Designing an antibody against a predicted phage-specific transcriptional regulator

The target, a predicted phage-specific transcriptional regulator from Gammaproteobacteria, has this sequence, possibly a single domain: MNELQFMSLKEVIELVTLKKTAIYDKIKKGEFPPQIRMGGNTIVFIKSELEFYLASKILEKDEKETVQKILEKREETFKPILEMYM

The starting antibody Fv has a heavy chain (HC) and a light chain (LC), each numbered sequentially: VH: QVQLVQSGGEVKKPGASVKVSCKASGYTPPAASYSWVRQAPGQGLEWMGWIIRLLGLTNYEQKFQGRVTMTTDTSTGTAYMELRSLTSDDTAVYYCARNELDSKTKEFHYALGVWGQGTTVTVSS VL: DIQLTQSPDSLAVSLGERATINCKSSQSLFLSTKQRNVLAWYQQKPGQPPKLLIYWASTRESGVPDRFSGSGSGTDFTLTISSLQAEDVAVYYCQQQLLMLSTFGGGTKVDIK

In silico complex, binder last:
């Protein structure tokens, strides 16, 4: 991931061609990249994670394994950044 | 093995600006942070500031605030440092350096593990 | 601002003898969330960029010879070269990187006596 860019739920719905309820159901099951809450009822998604998810779907990879890799990458990317501020 | 390759030396007149590049050879993690450090002839190391690549966040040493701009270009994997309003006191070797992360745990080490070769900037009338 | 003061400014040590370099910080470098002291040591040979030797005050970087060791805590830190070799002639710097700022010590030049 070279740039951090966010997508709105509306943009995600258009990108993956799934309805809002289907996306949230998949998130509950660990089958879709989870949202990030920005406050004030605003949620966003990370664009590069959606791109990776789609590439993984095209190659018929397991969705739960894909999401586990995404979450591991989140930890590896953002934890060192927080540590820099200590 | 990652290497940082910097742009070539430059000769500048007082009042001009200089922009030094620092390109990583190989993979650059999104969390990469770069420090810029300079060294005047016969003098010690002076930290100028740093930039976090992913977020574009910077923090500059107070004496350089307003004169320095640090940026990154994700498409080329290159970090830049621009120093404006040059004086003869800015004659130095300018280094870029990257913070070290533990290869297994990804823990931040609070140290500069990879250094560029340096770029000599000479400011003379 | 955290200030780092190195001493001595220079020293000459016979081959095979011990060199000791001190670094004092104006504030504690102990990071309680990590239970470690945030101090690094660098070696710089003429015409070369600095090279990381020690981080976390006492942890050797991969590939650094065992004769280099770091010690100390809080505000007082030491770099020791247990048996000086010809290739150890260099300037040595301590560095801290707390709270998104960084400072270097003034450097210590090590020569063969």
């Amino acid at each position: 991931m070279n740039e951090l860019q966010f997508m709105s739920l509306k943009e995600v719905i258009e990108l993956v061609t799934l309805k809002k309820t289907a996306i949230y159901d998949k998130i509950k099951k660990g089958e879709f990249p989870p949202q990030i809450r920005m406050g004030g009822n605003t949620i966003v998604f990370i664009k590069s994670e959606l791109e990776f998810y789609l590439a993984s779907k095209i190659l018929e990879k397991d969705e739960k394994e894909t999401v586990q890799k995404i979450l591991e990458k989140r930890e590896e990317t953002f934890k060192p950044i927080l540590e820099m501020y200590m | 093995q990652v290497q940082l390759v910097q742009s070539g030396g430059e000769v500048k007149k007082p009042g001009a600006s200089v922009k030094v590049s620092c390109k990583a050879s190989g993979y650059t993690p999104p969390a990469a942070s770069y420090s810029w450090v300079r060294q005047a002839p016969g003098q010690g190391l002076e930290w100028m500031g740093w930039i976090i690549r992913l977020l574009g966040l910077t923090n500059y040493e107070q004496k350089f605030q307003g004169r320095v701009t640090m940026t990154t270009d994700t498409s080329t994997g290159t970090a830049y440092m621009e120093l404006r309003s040059l004086t003869s006191d800015d004659t130095a070797v300018y280094y870029c350096a990257r913070n070290e992360l533990d290869s297994k745990t990804k823990e931040f080490h609070y140290a500069l593990g990879v250094w560029g070769q340096g770029t000599t900037v000479t400011v003379s009338s | 601002d955290i200030q780092l003061t190195q001493s001595p400014d220079s020293l000459a040590v016979s081959l095979g003898e011990r060199a000791t370099i001190n670094c004092k910080s104006s504030q504690s470098l102990f990071l309680s969330t990590k239970q470690r002291n945030v101090l690094a040591w660098y070696q710089q040979k003429p015409g070369q960029p600095p090279k990381l030797l020690i981080y976390w005050a006492s942890t050797r970087e991969s590939g650094v010879p065992d004769r280099f060791s770091g010690s100390g805590s809080g505000t007082d830190f030491t770099l020791t070269i247990s048996s000086l070799q010809a290739e150890d002639v260099a300037v040595y710097y301590c560095q801290q990187q707390l709270l998104m700022l960084s400072t270097f010590g003034g450097g210590t030049k090590v020569d063969i006596k």

Nothing here is measured: all structures are predicted, and each effect comes from comparing computed interfaces.

What happens when HC L54F puts an aromatic ring into CDR-H2? The mutant ranks about level with the starting design, which remains the parent, the design to beat. The leucine lies against target E3, L4, F78 and I81, and the phenylalanine keeps this largely hydrophobic patch while trading E3 for T77. Either nonpolar side chain seems able to cover it.

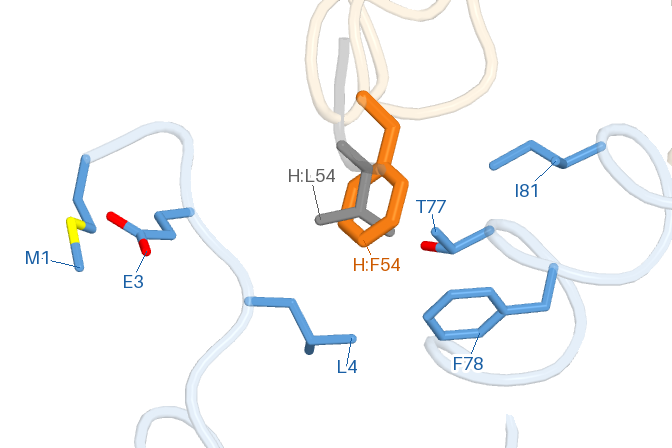
HC L54F near target M1, E3, L4, T77, F78 and I81, with the old side chain gray, the new one orange and the target blue. Throughout, dashed lines are the polar contacts of just the one model drawn; the text goes by what most predictions agree on, which may be fewer bonds.

What about HC L54G, together with HC E107S in CDR-H3? This mutant ranks far lower and is dropped. It cannot be placed reliably on the target, so its contacts are unknown. Glycine removes the side chain that covers target L4, F78 and I81, whereas HC E107 only grazes target E83. Lost hydrophobic packing is the likelier cause, though the pair does not separate the two effects.

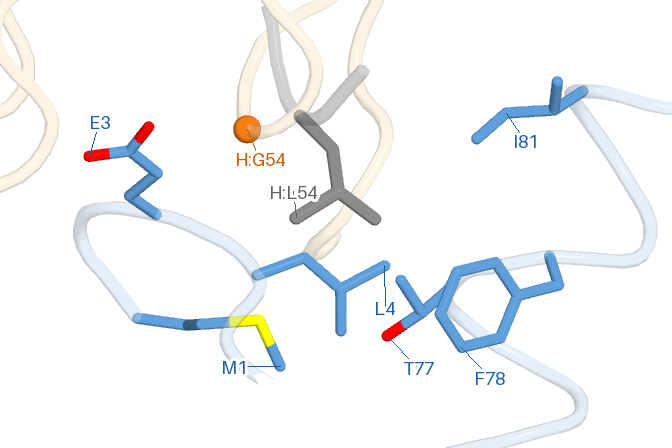
HC L54G beside target M1, E3, L4, T77, F78 and I81.

How does the parent respond to HC Y27D in CDR-H1 combined with LC L98Y in CDR-L3? The pair is predicted to diminish binding and is not kept. HC Y27 hydrogen-bonds to target K73, and LC L98 just brushes target M86. Aspartate could pair with a lysine but has much less reach than tyrosine. With no dependable pose for the mutant, neither substitution can be singled out.

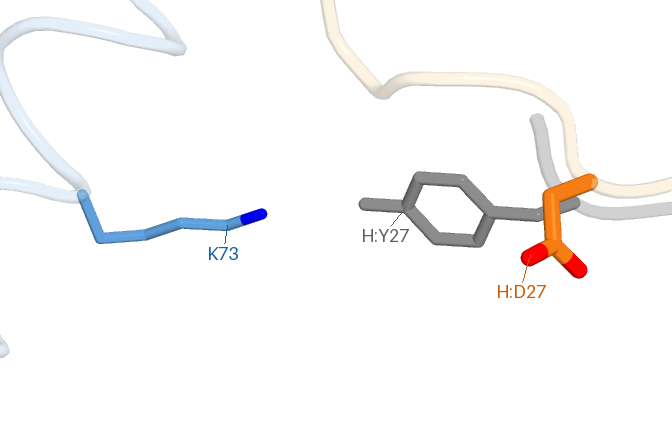
HC Y27D with target K73.

What does HC P30A do in CDR-H1? The modelled interaction gets stronger, and this mutant becomes the parent. Both proline and alanine rest against target T77, so the contacts do not explain the gain. Removing the proline ring may let the loop settle more comfortably along the target's helix.

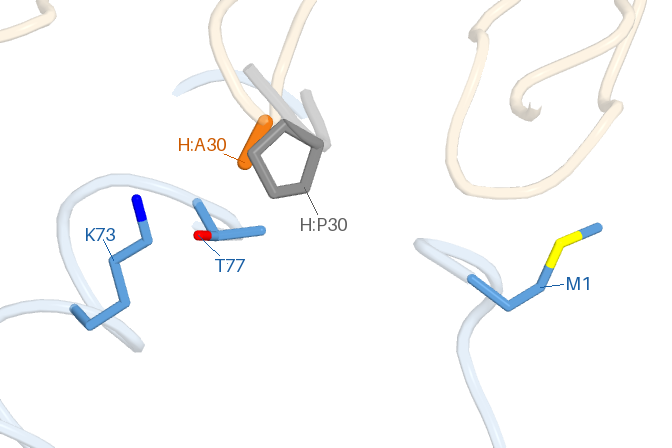
HC P30A near target M1, K73 and T77.

How does HC Y110K in CDR-H3 fare? It ranks far below the parent, which stays, and its position on the target is uncertain. The tyrosine leans on target E83 and hydrogen-bonds to its backbone. Lysine might seem a natural partner for glutamate, but in this parent its charge apparently does not make up for the ring.

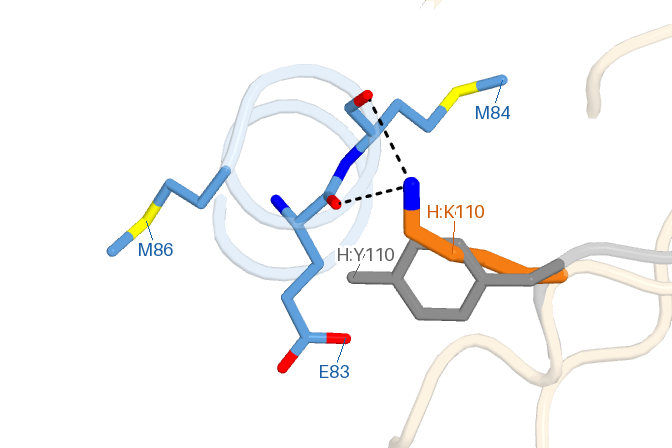
HC Y110K beside target E83, M84 and M86.

What follows from HC F108L in the same loop? It is predicted to boost binding and joins HC P30A in the parent. Like phenylalanine, leucine touches target E83 and M84 and keeps a backbone hydrogen bond to E83. Elsewhere, HC L101 gains contact with target P80, while LC K34 comes near the like-charged target K79. Leucine may let the loop sit better against the helix, outweighing any repulsion.

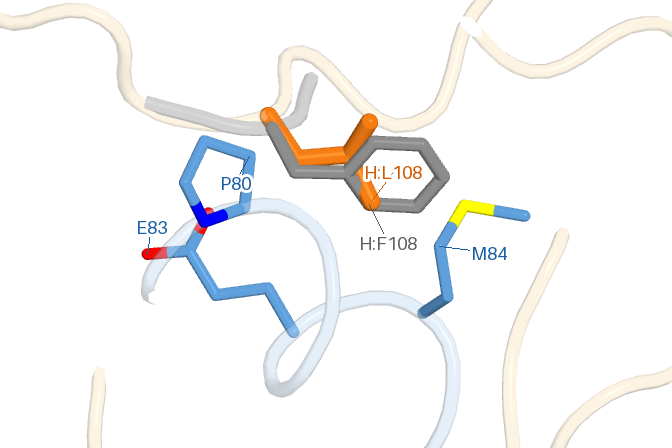
HC F108L with target P80, E83 and M84.

With leucine now at HC 108, what does HC Y110K do? The modelled interaction weakens, and the parent is unchanged. Lysine retains the hydrogen bond to the backbone of target E83 but loses the ring's packing, and LC L31 lets go of target M86. These losses seem to outweigh a new contact between HC L108 and target P80, along with the separation of like charges, HC E107 from target E83 and LC K34 from target K79.

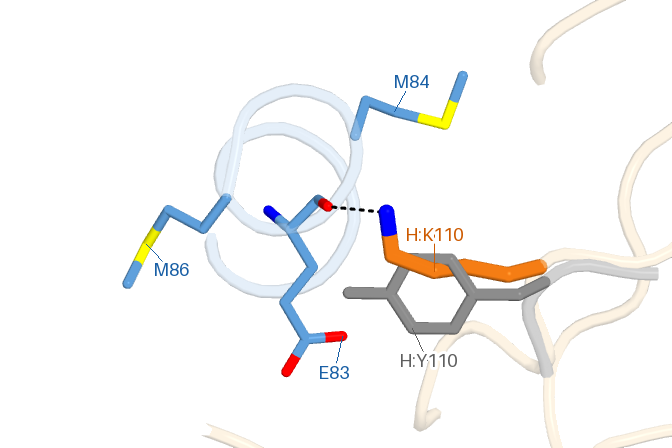
HC Y110K near target E83, M84 and M86.

What comes of pairing HC L55N in CDR-H2 with HC K106G in CDR-H3? The mutant ranks much lower and is set aside, with no trustworthy pose. In the parent, HC L55 lightly touches target L4 and I81, and HC K106 lies against target E76. Asparagine brings a polar group to a greasy patch, while glycine removes a contact and loosens the loop. Either or both could be responsible.

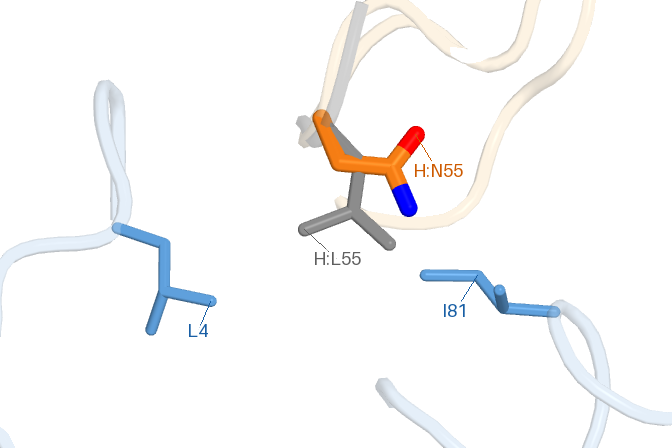
HC L55N, laid onto the parent's pose, beside target L4 and I81.

What if HC A31W puts a large side chain into CDR-H1? The modelled interaction becomes much weaker, so alanine stays. Alanine touches target T77 and P80. Tryptophan adds I81 and M84, and HC L57 reaches target Y85. However, HC A30 leaves target T77, HC K106 leaves target E76, and HC R53 loses its hydrogen bond to the backbone of target N2. The ring probably gains its contacts by displacing its neighbors.

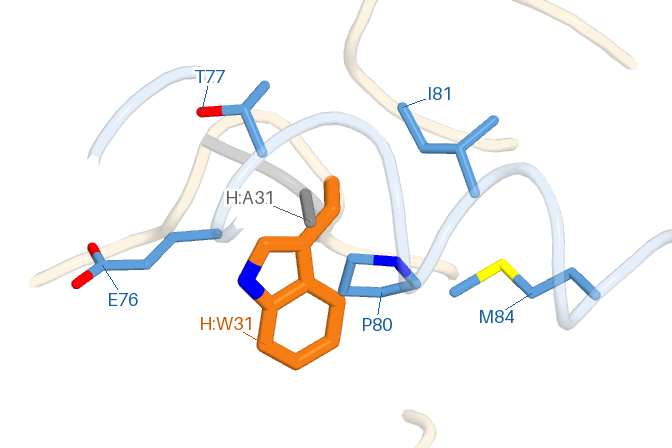
HC A31W among target E76, T77, P80, I81 and M84.

How does the isomer swap HC L108I compare with the parent? It ranks lower and is not carried forward. Isoleucine keeps the backbone hydrogen bond to target E83 and the packing with E83 and M84, but HC A31 loses target T77. Since phenylalanine also trails leucine here, shape seems to matter beyond hydrophobicity, and branching next to the backbone may shift the fit.

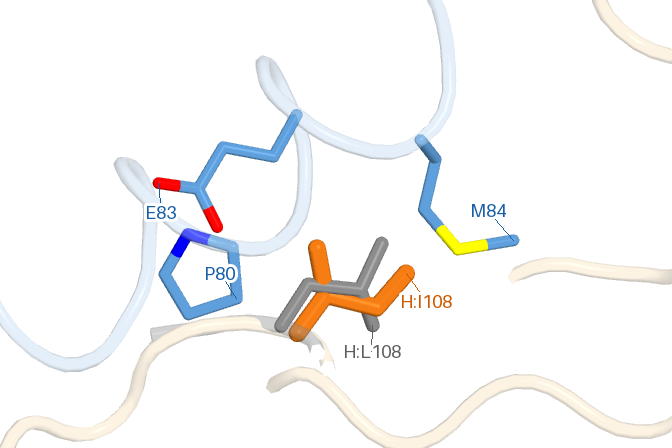
HC L108I with target P80, E83 and M84.

What does LC L98W bring to CDR-L3? The prediction is diminished binding, and leucine is retained. Leucine skims target M86, whereas tryptophan makes no lasting contact with the target, and the bond from HC R53 to the backbone of target N2 disappears. Extra bulk may disturb the loop, which would also fit the earlier mutant containing LC L98Y.

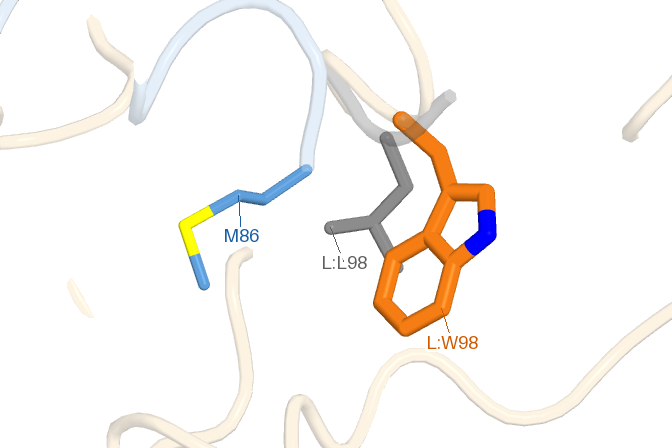
LC L98W near target M86.

What happens when HC Y110K comes with LC L99P in CDR-L3? The mutant ranks higher and becomes the parent, carrying both substitutions. The lysine again keeps only the hydrogen bond to the backbone of target E83, HC L108 gains target P80, and LC K34 moves away from target K79. Proline, lacking an amide hydrogen, replaces leucine's backbone hydrogen bond to target M86 with packing against that residue. Because HC Y110K alone ranks below the same parent, LC L99P makes the difference, perhaps by stiffening the loop against M86. Its effect without the lysine is untested.

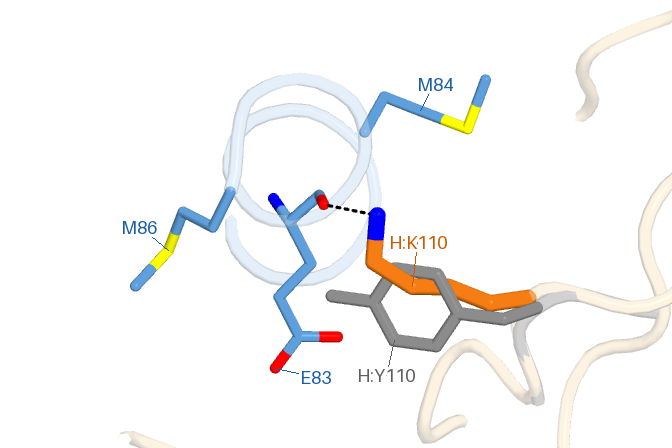
HC Y110K with target E83, M84 and M86.

How does HC A31W behave in this new parent? It is predicted to diminish binding and is left out. Tryptophan adds target I81 to alanine's T77 and P80, HC L57 meets target Y85, and HC K110 bonds to the backbone of target M86. Yet HC A30 loses target T77, HC I52 loses target Y85, and HC R53 loses its bond to the backbone of target M1. Crowding is again the likely cause.

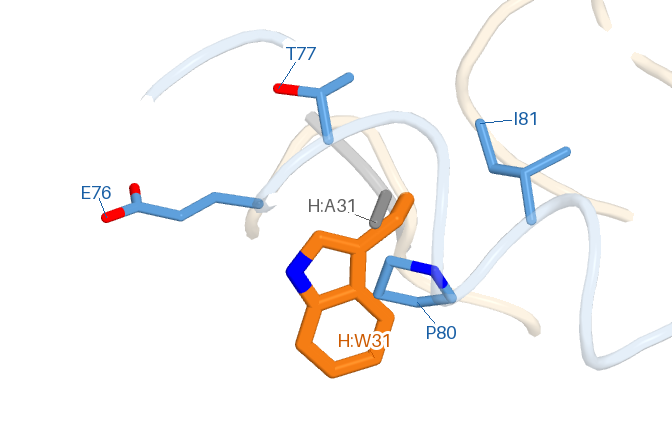
HC A31W beside target E76, T77, P80 and I81.

What is the effect of LC Q97I in CDR-L3? The mutant ranks far lower, lacks a reliable pose and is discarded. Glutamine has only a glancing contact with target M84, too little to explain such a drop. Its polar side chain may support the antibody's own loop structure in a way isoleucine cannot.

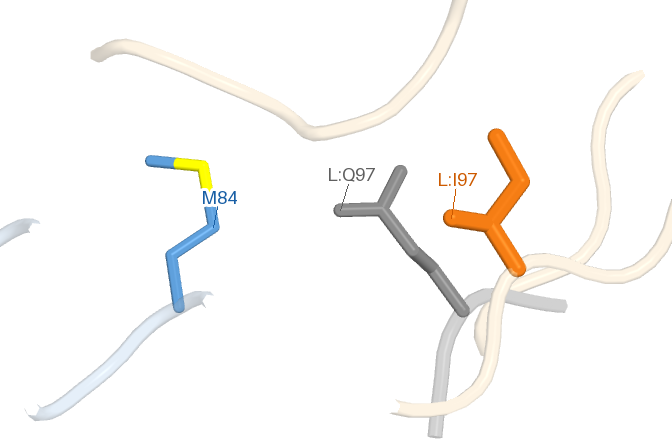
LC Q97I near target M84.

And what does HC E100D do in CDR-H3? The modelled interaction is essentially unchanged, so the parent stands. Neither acid has a steady contact with the target. HC L108 loses its backbone hydrogen bond to target E83, apparently at little cost.

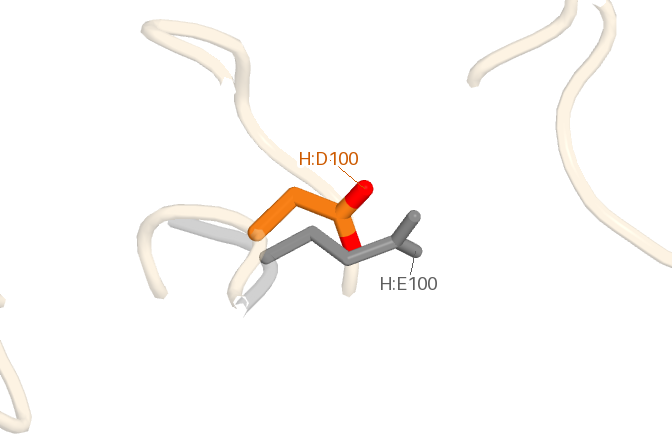
HC E100D, with no target residue close enough to be drawn.

The best design carries HC P30A, HC F108L, HC Y110K and LC L99P. It ranks far above the start, with a predicted interface of moderate confidence: VH: QVQLVQSGGEVKKPGASVKVSCKASGYTPAAASYSWVRQAPGQGLEWMGWIIRLLGLTNYEQKFQGRVTMTTDTSTGTAYMELRSLTSDDTAVYYCARNELDSKTKELHKALGVWGQGTTVTVSS VL: DIQLTQSPDSLAVSLGERATINCKSSQSLFLSTKQRNVLAWYQQKPGQPPKLLIYWASTRESGVPDRFSGSGSGTDFTLTISSLQAEDVAVYYCQQQLPMLSTFGGGTKVDIK

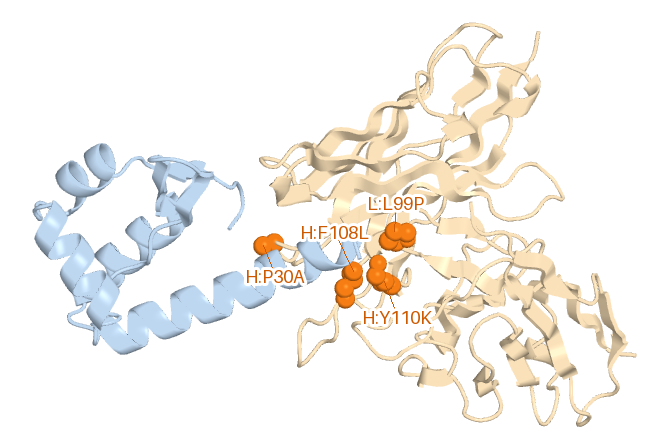
The final complex, with the target pale blue, the binder pale orange and side chains that differ from the start as orange spheres.

For this target, the predictions favor nonpolar cover of the helical face from T77 to Y85 and the neighboring L4. HC 54 suits leucine or phenylalanine against target L4, F78 and I81, while HC W50, HC I52 and LC M100 cover the patch around target M84 and Y85. Alanine is favored at HC 30 and 31 beside target T77 and P80, and leucine at HC 108 against target P80, E83 and M84. Proline at LC 99 meets target M86, and lysine at HC 110 is favored only in its company. Polar contacts complete the modelled interface: HC R53 bonds to the backbone of target M1 and N2, HC K110 bonds to that of target E83, and LC K34 forms a salt bridge with E83.

The predictions argue against tryptophan at HC 31 or LC 98, and against isoleucine at HC 108 or LC 97. Less certainly, since the evidence comes from paired substitutions, they also discourage cutting back HC Y27, L54 or K106, or making HC L55 polar.